How can a binder cover the greasy side chains on a set of helices while also satisfying the charges and exposed backbone of the loop beside them? A nanobody faces this problem on the core-binding domain of the tyrosine recombinase XerD from Vibrio vulnificus. Every structure and binding outcome here is computed, not measured.

Target sequence: MQDFGYVEQFLDAMWMERGLAENTLASYRNDLMKLLQWMEANHYRLDFISLSGLQQYQSYLVDQDYKQTSRARMLSAIRRLFQYLH

Starting nanobody: EVQLVESGGGLVQAGGSLRLSCAASGFTDDILITDWYRQAPGKQRVVVASISVFGRAQYSNSVKGRFTISRDNAKNTVYLQMNSLKPEDTAVYYCAALTFDPALPGLEVYWGQGTQVTVSS

The predicted pose of the binder on its target:
Amino acid sequence: MQDFGYVEQFLDAMWMERGLAENTLASYRNDLMKLLQWMEANHYRLDFISLSGLQQYQSYLVDQDYKQTSRARMLSAIRRLFQYLH
Amino acid sequence: EVQLVESGGGLVQAGGSLRLSCAASGFTDDILITDWYRQAPGKQRVVVASISVFGRAQYSNSVKGRFTISRDNAKNTVYLQMNSLKPEDTAVYYCAALTFDPALPGLEVYWGQGTQVTVSS
């Protein structure tokens, strides 16, 4: 399984290239691990998850009563991960 | 302003081919993930093809083997090559894309206006 490895590679890059504080990196890690756990439960992987799959995740976050600010932060972490990976 | 524009639709006879394009304008980065949807009259919009961040394509069973999705990062454009078209492929085709807009926080999903594909028997 390589999805966790992709997240760790991304976080290392953000630390090295952007100098992000440890609490910011910990926030990214927490947000992205929630995505990976949800993806595993729903049989997605980073190498093939579709836009509709990510929209399902967004709907899941709404259904779990995450506040809009928390959802925006989580989705911003996902965007940065995907920008790094592509 | 960030926009997606679909093109390439039209009228074609069964067995024919069309190539749809989904071009992004106003984006400062590449298209990351794209889904192609279609909506037949009176039906719900459904996904027919997707391309992942690594460029891996997936297709619905109804189009697998006939449609090919591809991405050209240099042109910031995604294509849907549609071969062996059938009357049941008649629909408005939409692209939706995940992209990065530095003016907006969070995950941004953008939709095109749609392009009509009509397949006559």

Numbering runs sequentially along each chain, not by an antibody scheme. Substitutions are always in the binder. Each step modifies the baseline, the best design so far, and is carried forward only if it improves on it.

## Step 1: Q58T and G106A

Binder Q58, in CDR2, rests against target F48 and hydrogen-bonds to its backbone, while CDR3's G106 grazes the helix around target L75. Would these substitutions impair recognition?

No, predicted recognition stays steady. Both new residues make only glancing contact, suggesting that the lost hydrogen bond is dispensable.

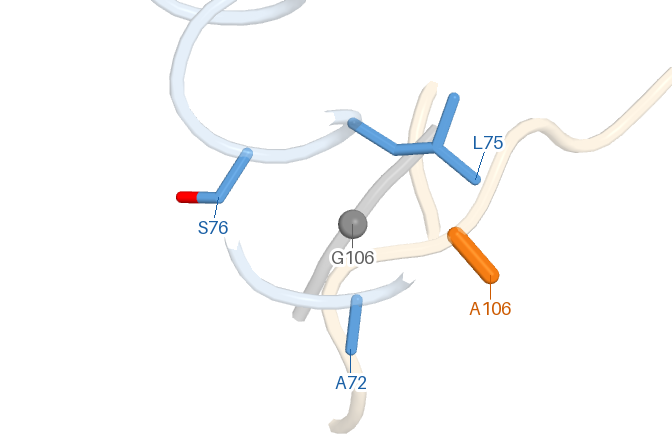
G106A near target A72, L75 and S76, with the old residue gray, the new orange and the target's blue. Dashes in these pictures mark polar contacts in a single prediction; the discussion ignores those that don't recur across predictions.

## Step 2: D101E

Binder D101, in CDR3, has no lasting target contact. Does lengthening it make the association less stable?

No, modelled stability is about the same. Glutamate finds no partner either, which probably explains why.

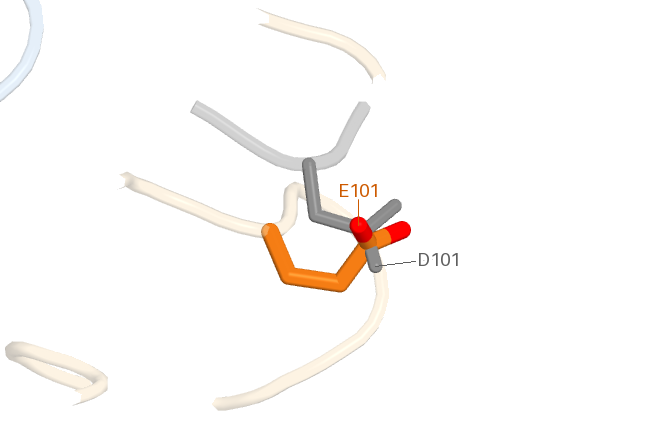
D101E, with no target residue close enough to draw.

## Step 3: L32V and V53F

CDR1's L32 touches target F82, Q83 and H86, and CDR2's V53 touches target F82, L85 and H86. True or false: these substitutions strengthen binding?

False; predicted binding weakens, and no reliable pose emerges. Shrinking one side chain while enlarging the other may spoil their shared fit.

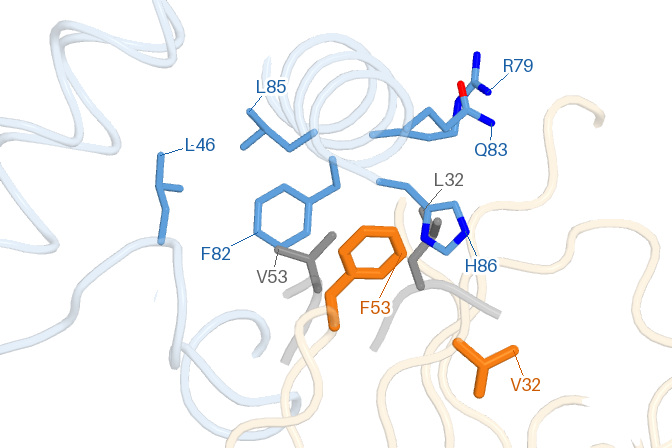
V53F and L32V around target F82, Q83, L85 and H86.

## Step 4: D35S and V109L

CDR1's D35 hydrogen-bonds to the backbone of target L51 and S52, and CDR3's V109 leans on that leucine. Would recognition suffer?

Yes, predicted recognition falls sharply, leaving the pose uncertain. Serine may be too short to reach the backbone, or leucine too bulky for its space.

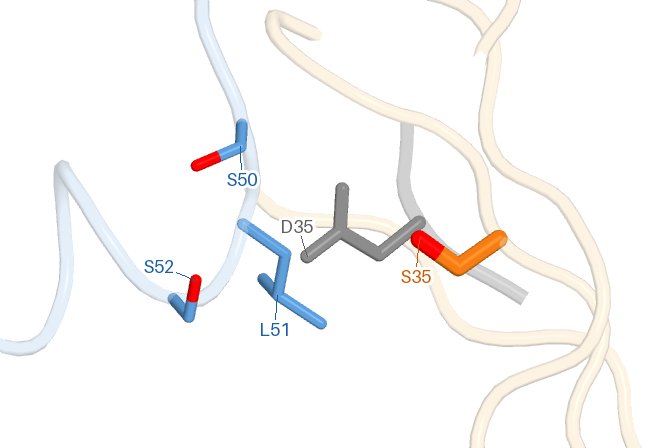
D35S beside target S50, L51 and S52.

## Step 5: G106A and L107F

In CDR3, G106 brushes target L75 and L107 sits against it. Does enlarging both destabilize the association?

No, computed stability hardly changes. Binder F107 reaches target L54, Q58, L75 and I78, and its backbone hydrogen-bonds to that glutamine. The contacts do not explain why this brings no gain.

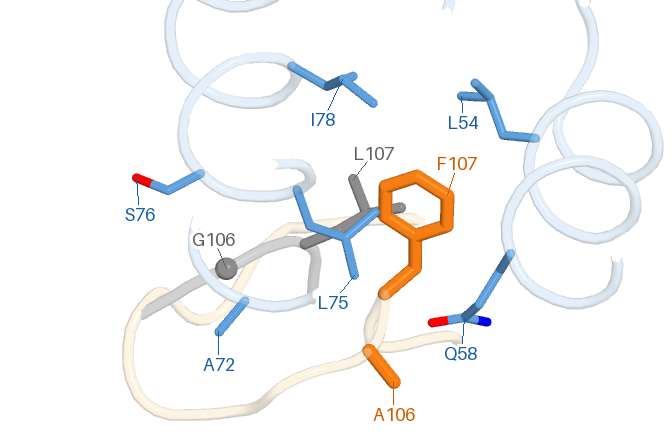
L107F and G106A among target L54, Q58, L75 and I78.

## Step 6: T28I and L107Y

CDR1's T28 has no steady partner, while binder L107 touches target L75. Is it true that this pair strengthens binding?

Yes, predicted binding improves, and both substitutions enter the baseline. Binder Y107 hydrogen-bonds to target Q58 and lies against target L75, I78 and R79. A ring with a polar tip plausibly suits this mixed surface, though binder I28, still unpartnered, could contribute indirectly.

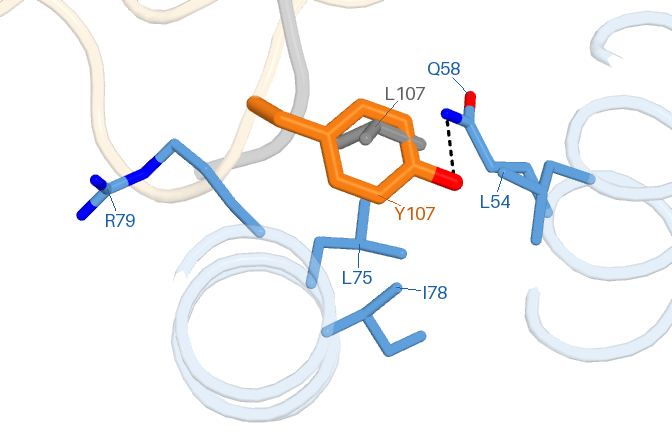
L107Y among target Q58, L75, I78 and R79.

## Step 7: R56L

Binder R56, in CDR2, forms a salt bridge with target D47. Would leucine impair recognition?

It would, severely, in the prediction, and no dependable pose remains. Leucine cannot pair with a carboxylate, so the lost bridge is the likely cause.

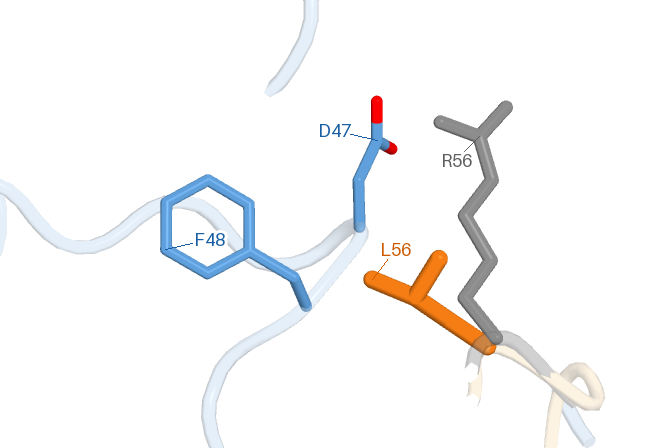
R56L, laid onto the earlier pose, near target D47 and F48.

## Step 8: S52R

Binder S52, in CDR2, hydrogen-bonds to target D47's backbone and touches target F48. Does arginine make the association less stable?

Yes, modelled stability drops steeply. Arginine bonds to target F48's backbone instead, and binder D35 loses both hydrogen bonds to the target backbone. The longer side chain probably displaces the binder.

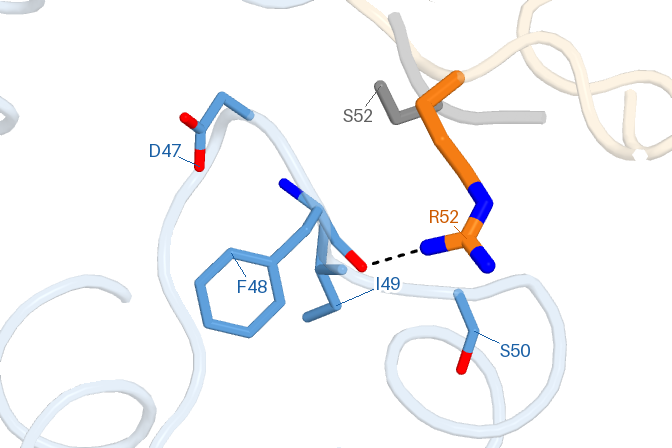
S52R against target D47, F48, I49 and S50.

## Step 9: P105R and V109Y

In CDR3, P105 grazes target A72, and V109 meets target L51 and Q55. True or false: these larger residues strengthen binding?

False; predicted binding is far weaker, with no trustworthy pose. Crowding at target L51 would also fit step 4, but neither step isolates binder position 109.

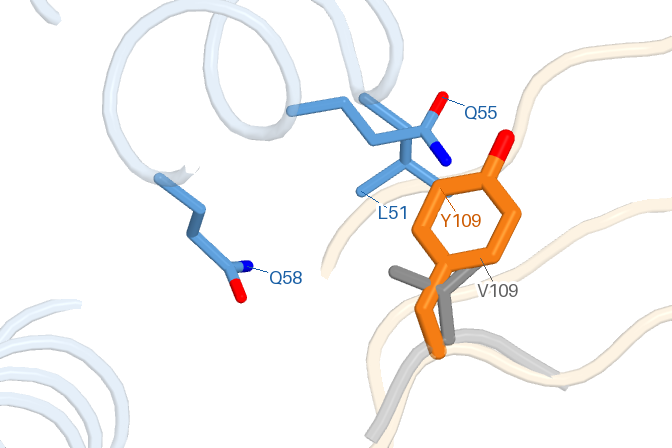
V109Y near target L51, Q55 and Q58.

## Step 10: S52L and A97F

Binder S52 bonds to target D47's backbone, while CDR3's A97 skims target L51. Would these substitutions harm recognition?

Yes, predicted recognition is much poorer. Leucine touches target F48 without the hydrogen bond, phenylalanine only skims target L51, and CDR1 loses packing against target F82, Q83 and H86. Either bulky replacement might unseat the binder.

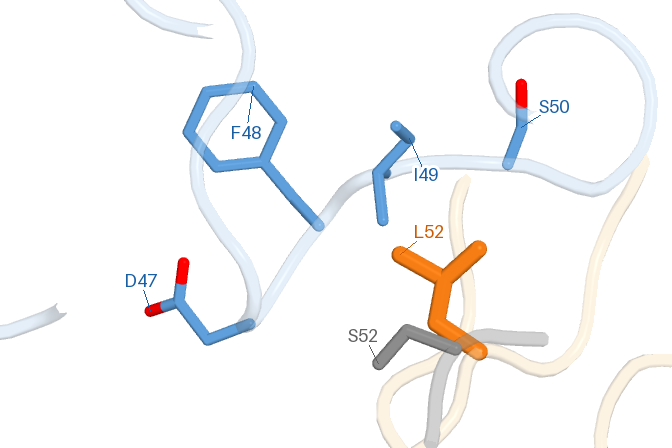
S52L beside target D47, F48, I49 and S50.

## Step 11: F54L and A57G

In CDR2, F54 nestles among target Y6, L46, D47 and L85, while A57 lacks a steady contact. Does trimming both make the association less stable?

No, the modelled association becomes more stable, and both join the baseline. Leucine keeps those contacts except target L46, while binder L98 gains target L51 and F82. A smaller hydrophobe may fit better, or glycine, itself out of contact, may relax the loop.

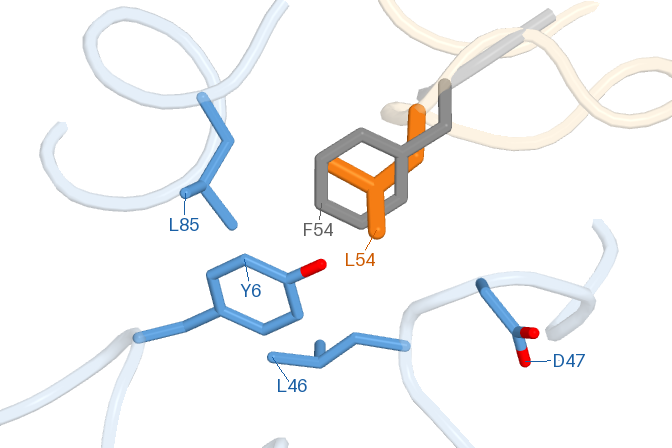
F54L among target Y6, L46, D47 and L85.

## Step 12: D35I and R56L

Binder D35 bonds to the target backbone, and binder R56 pairs with target D47. Is it true that hydrophobic replacements strengthen binding?

No, predicted binding is far weaker and the pose unresolved. R56L was already damaging alone, so this says little about D35I.

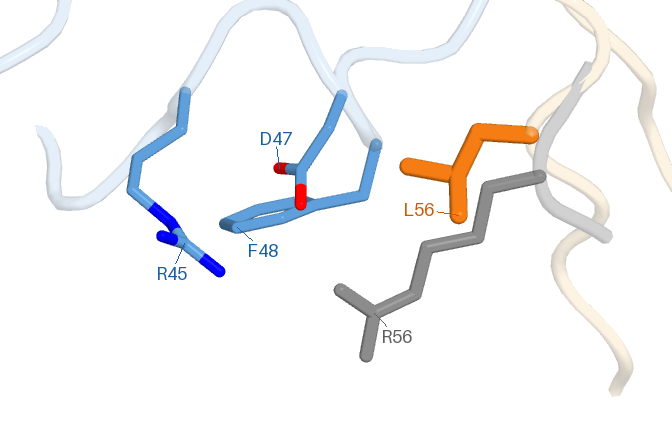
R56L, laid onto the earlier pose, near target R45, D47 and F48.

## Step 13: S52N and R56V

Binder S52 and R56 hold target D47 by its backbone and side chain, respectively. Would replacing both impair recognition?

Yes, computed recognition suffers greatly. Asparagine keeps the hydrogen bond, but valine scarcely reaches target D47, and binder D35 loses its bonds to the backbone. Lost charge and added bulk may both matter.

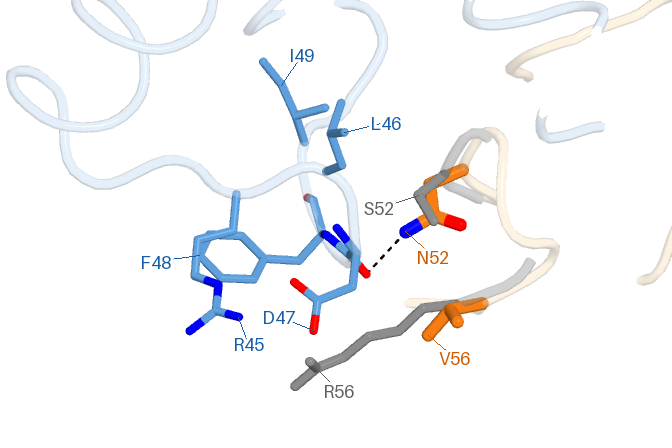
S52N and R56V around target L46, D47 and F48.

## Step 14: P105G

Binder P105 now rests on target A72. Does glycine destabilize the association?

No, predicted stability rises, and P105G enters the baseline. Glycine only brushes the target, but binder L32 trades target Q83 and H86 for target L54 and I78, and binder D29's backbone bonds to target R79. Removing proline's constraint may let the binder settle differently.

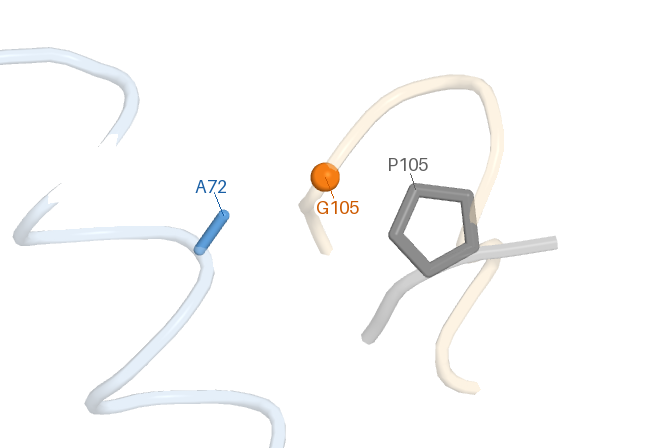
P105G near target A72, with the old binder laid onto the new pose.

## Step 15: S52F and F100Y

Binder S52 bonds to target D47's backbone, and CDR3's F100 covers target L75, S76 and R79. True or false: these substitutions strengthen binding?

False; predicted binding weakens. Phenylalanine spreads along target D47 to S50 without the hydrogen bond, and tyrosine merely grazes target A72. Either loss could be responsible.

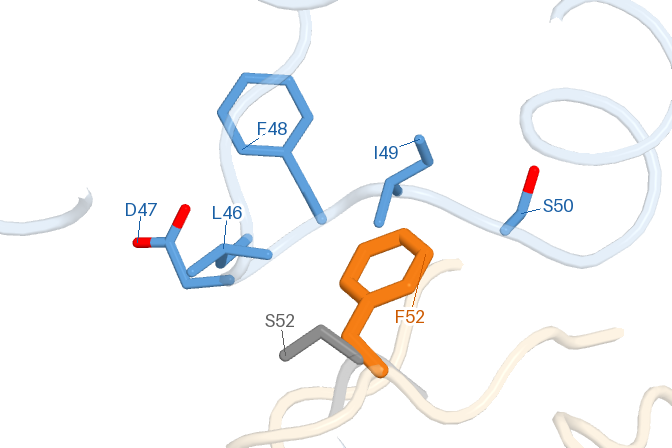
S52F along target D47, F48, I49 and S50.

## Step 16: A96G and L98M

In CDR3, A96 skims target L51, while L98 presses against target L51, L54 and Q55. Would recognition suffer?

Yes, predicted recognition deteriorates greatly. Glycine still skims target L51, but methionine only brushes target L54 and F82. Branched leucine may fill this space better, although glycine could also loosen the loop's base.

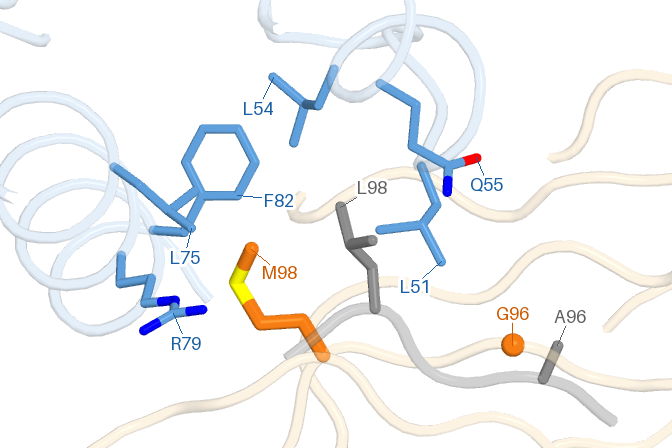
L98M and A96G near target L51, L54, Q55 and F82.

## Step 17: F100G

Binder F100 lies across target L75, S76 and R79. Does removing its side chain make the association less stable?

Yes, modelled stability falls. Glycine just grazes target Q83, and binder D29 and L32 lose the contacts gained in step 14. The ring probably helps hold that arrangement.

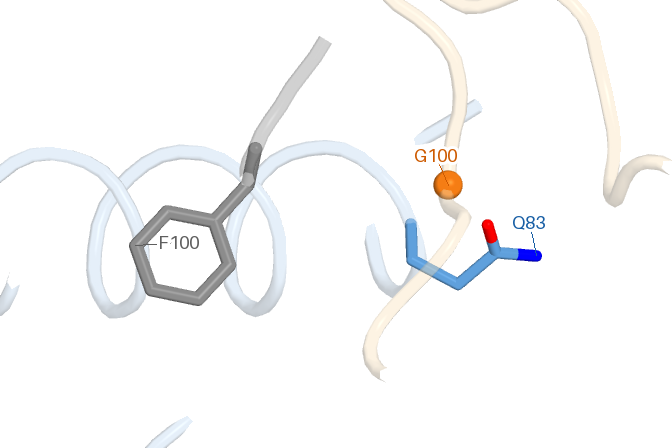
F100G near target Q83, with the old binder laid onto the new pose.

## Step 18: I33V and Y107F

CDR1's I33 touches target S50, L51, L54 and F82, while binder Y107 hydrogen-bonds to target Q58 and the backbone of target L75. Is it true that trimming both strengthens binding?

Yes, predicted binding improves, and both join the baseline. Valine gives up only target S50. Phenylalanine loses the bond to target L75 but adds packing on target L54 and I78. A snugger hydrophobic fit is plausible, though neither substitution is isolated.

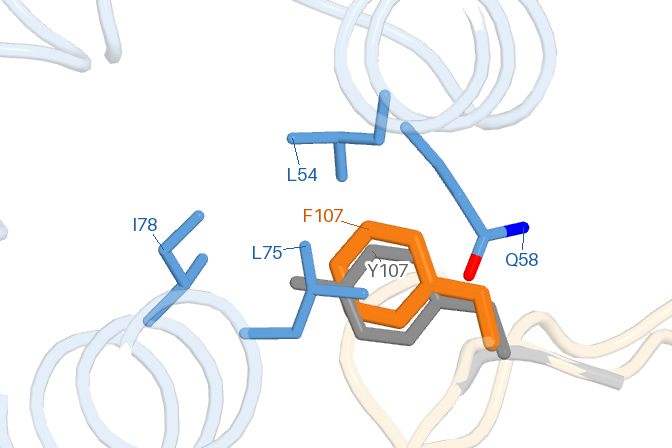
Y107F among target L54, Q58, L75 and I78.

## Step 19: R56E and F100T

Binder R56 pairs with target D47, and binder F100 spans target A72, L75, S76 and R79. Would these substitutions impair recognition?

Yes, predicted recognition declines. Glutamate touches target D47 without a salt bridge, and threonine retains only target L75. Charge repulsion and reduced coverage could both contribute.

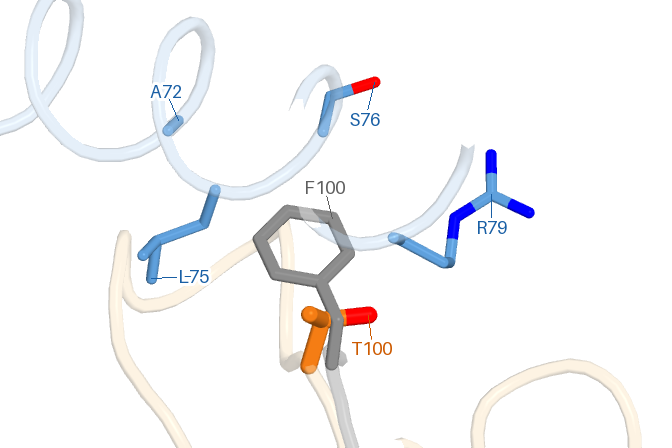
F100T near target A72, L75, S76 and R79.

## What the predictions favor

The best design comes from step 18 and carries T28I, I33V, F54L, A57G, P105G and L107F. It is predicted to bind far better than the starting nanobody.

Final sequence: EVQLVESGGGLVQAGGSLRLSCAASGFIDDILVTDWYRQAPGKQRVVVASISVLGRGQYSNSVKGRFTISRDNAKNTVYLQMNSLKPEDTAVYYCAALTFDPALGGFEVYWGQGTQVTVSS

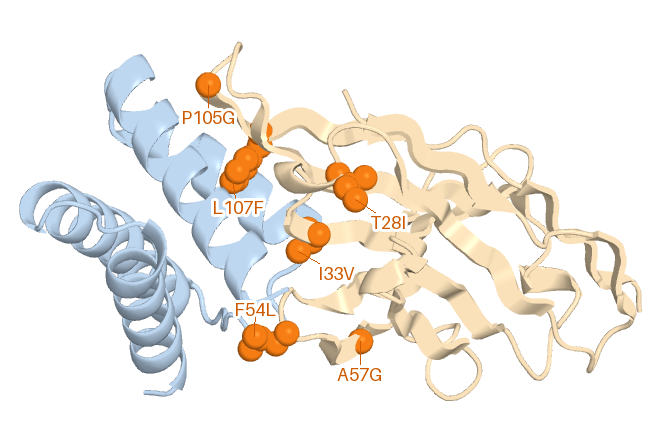
The final complex, with the target pale blue, the binder pale orange and side chains that differ from the start as orange spheres.

On the helices, the predictions favor closely fitted hydrophobes. Aliphatic side chains at binder positions 32, 33, 53, 54, 98 and 109 cover target L51, L54, I78, F82 and L85. Aromatic rings at binder 100 and 107 share target L75, with a flexible glycine at 105 in the loop between them.

Along the target's loop, they favor precise polar partners: a small serine at binder 52 for target D47's backbone, a positive arginine at 56 for its carboxylate and, less certainly, aspartate at 35 for target L51's backbone.

They argue against enlarging binder 52, removing the positive charge at 56 or stripping the ring from 100. Extra bulk at binder 53 or 109 and methionine at 98 also look unfavorable, though that evidence comes only from paired substitutions.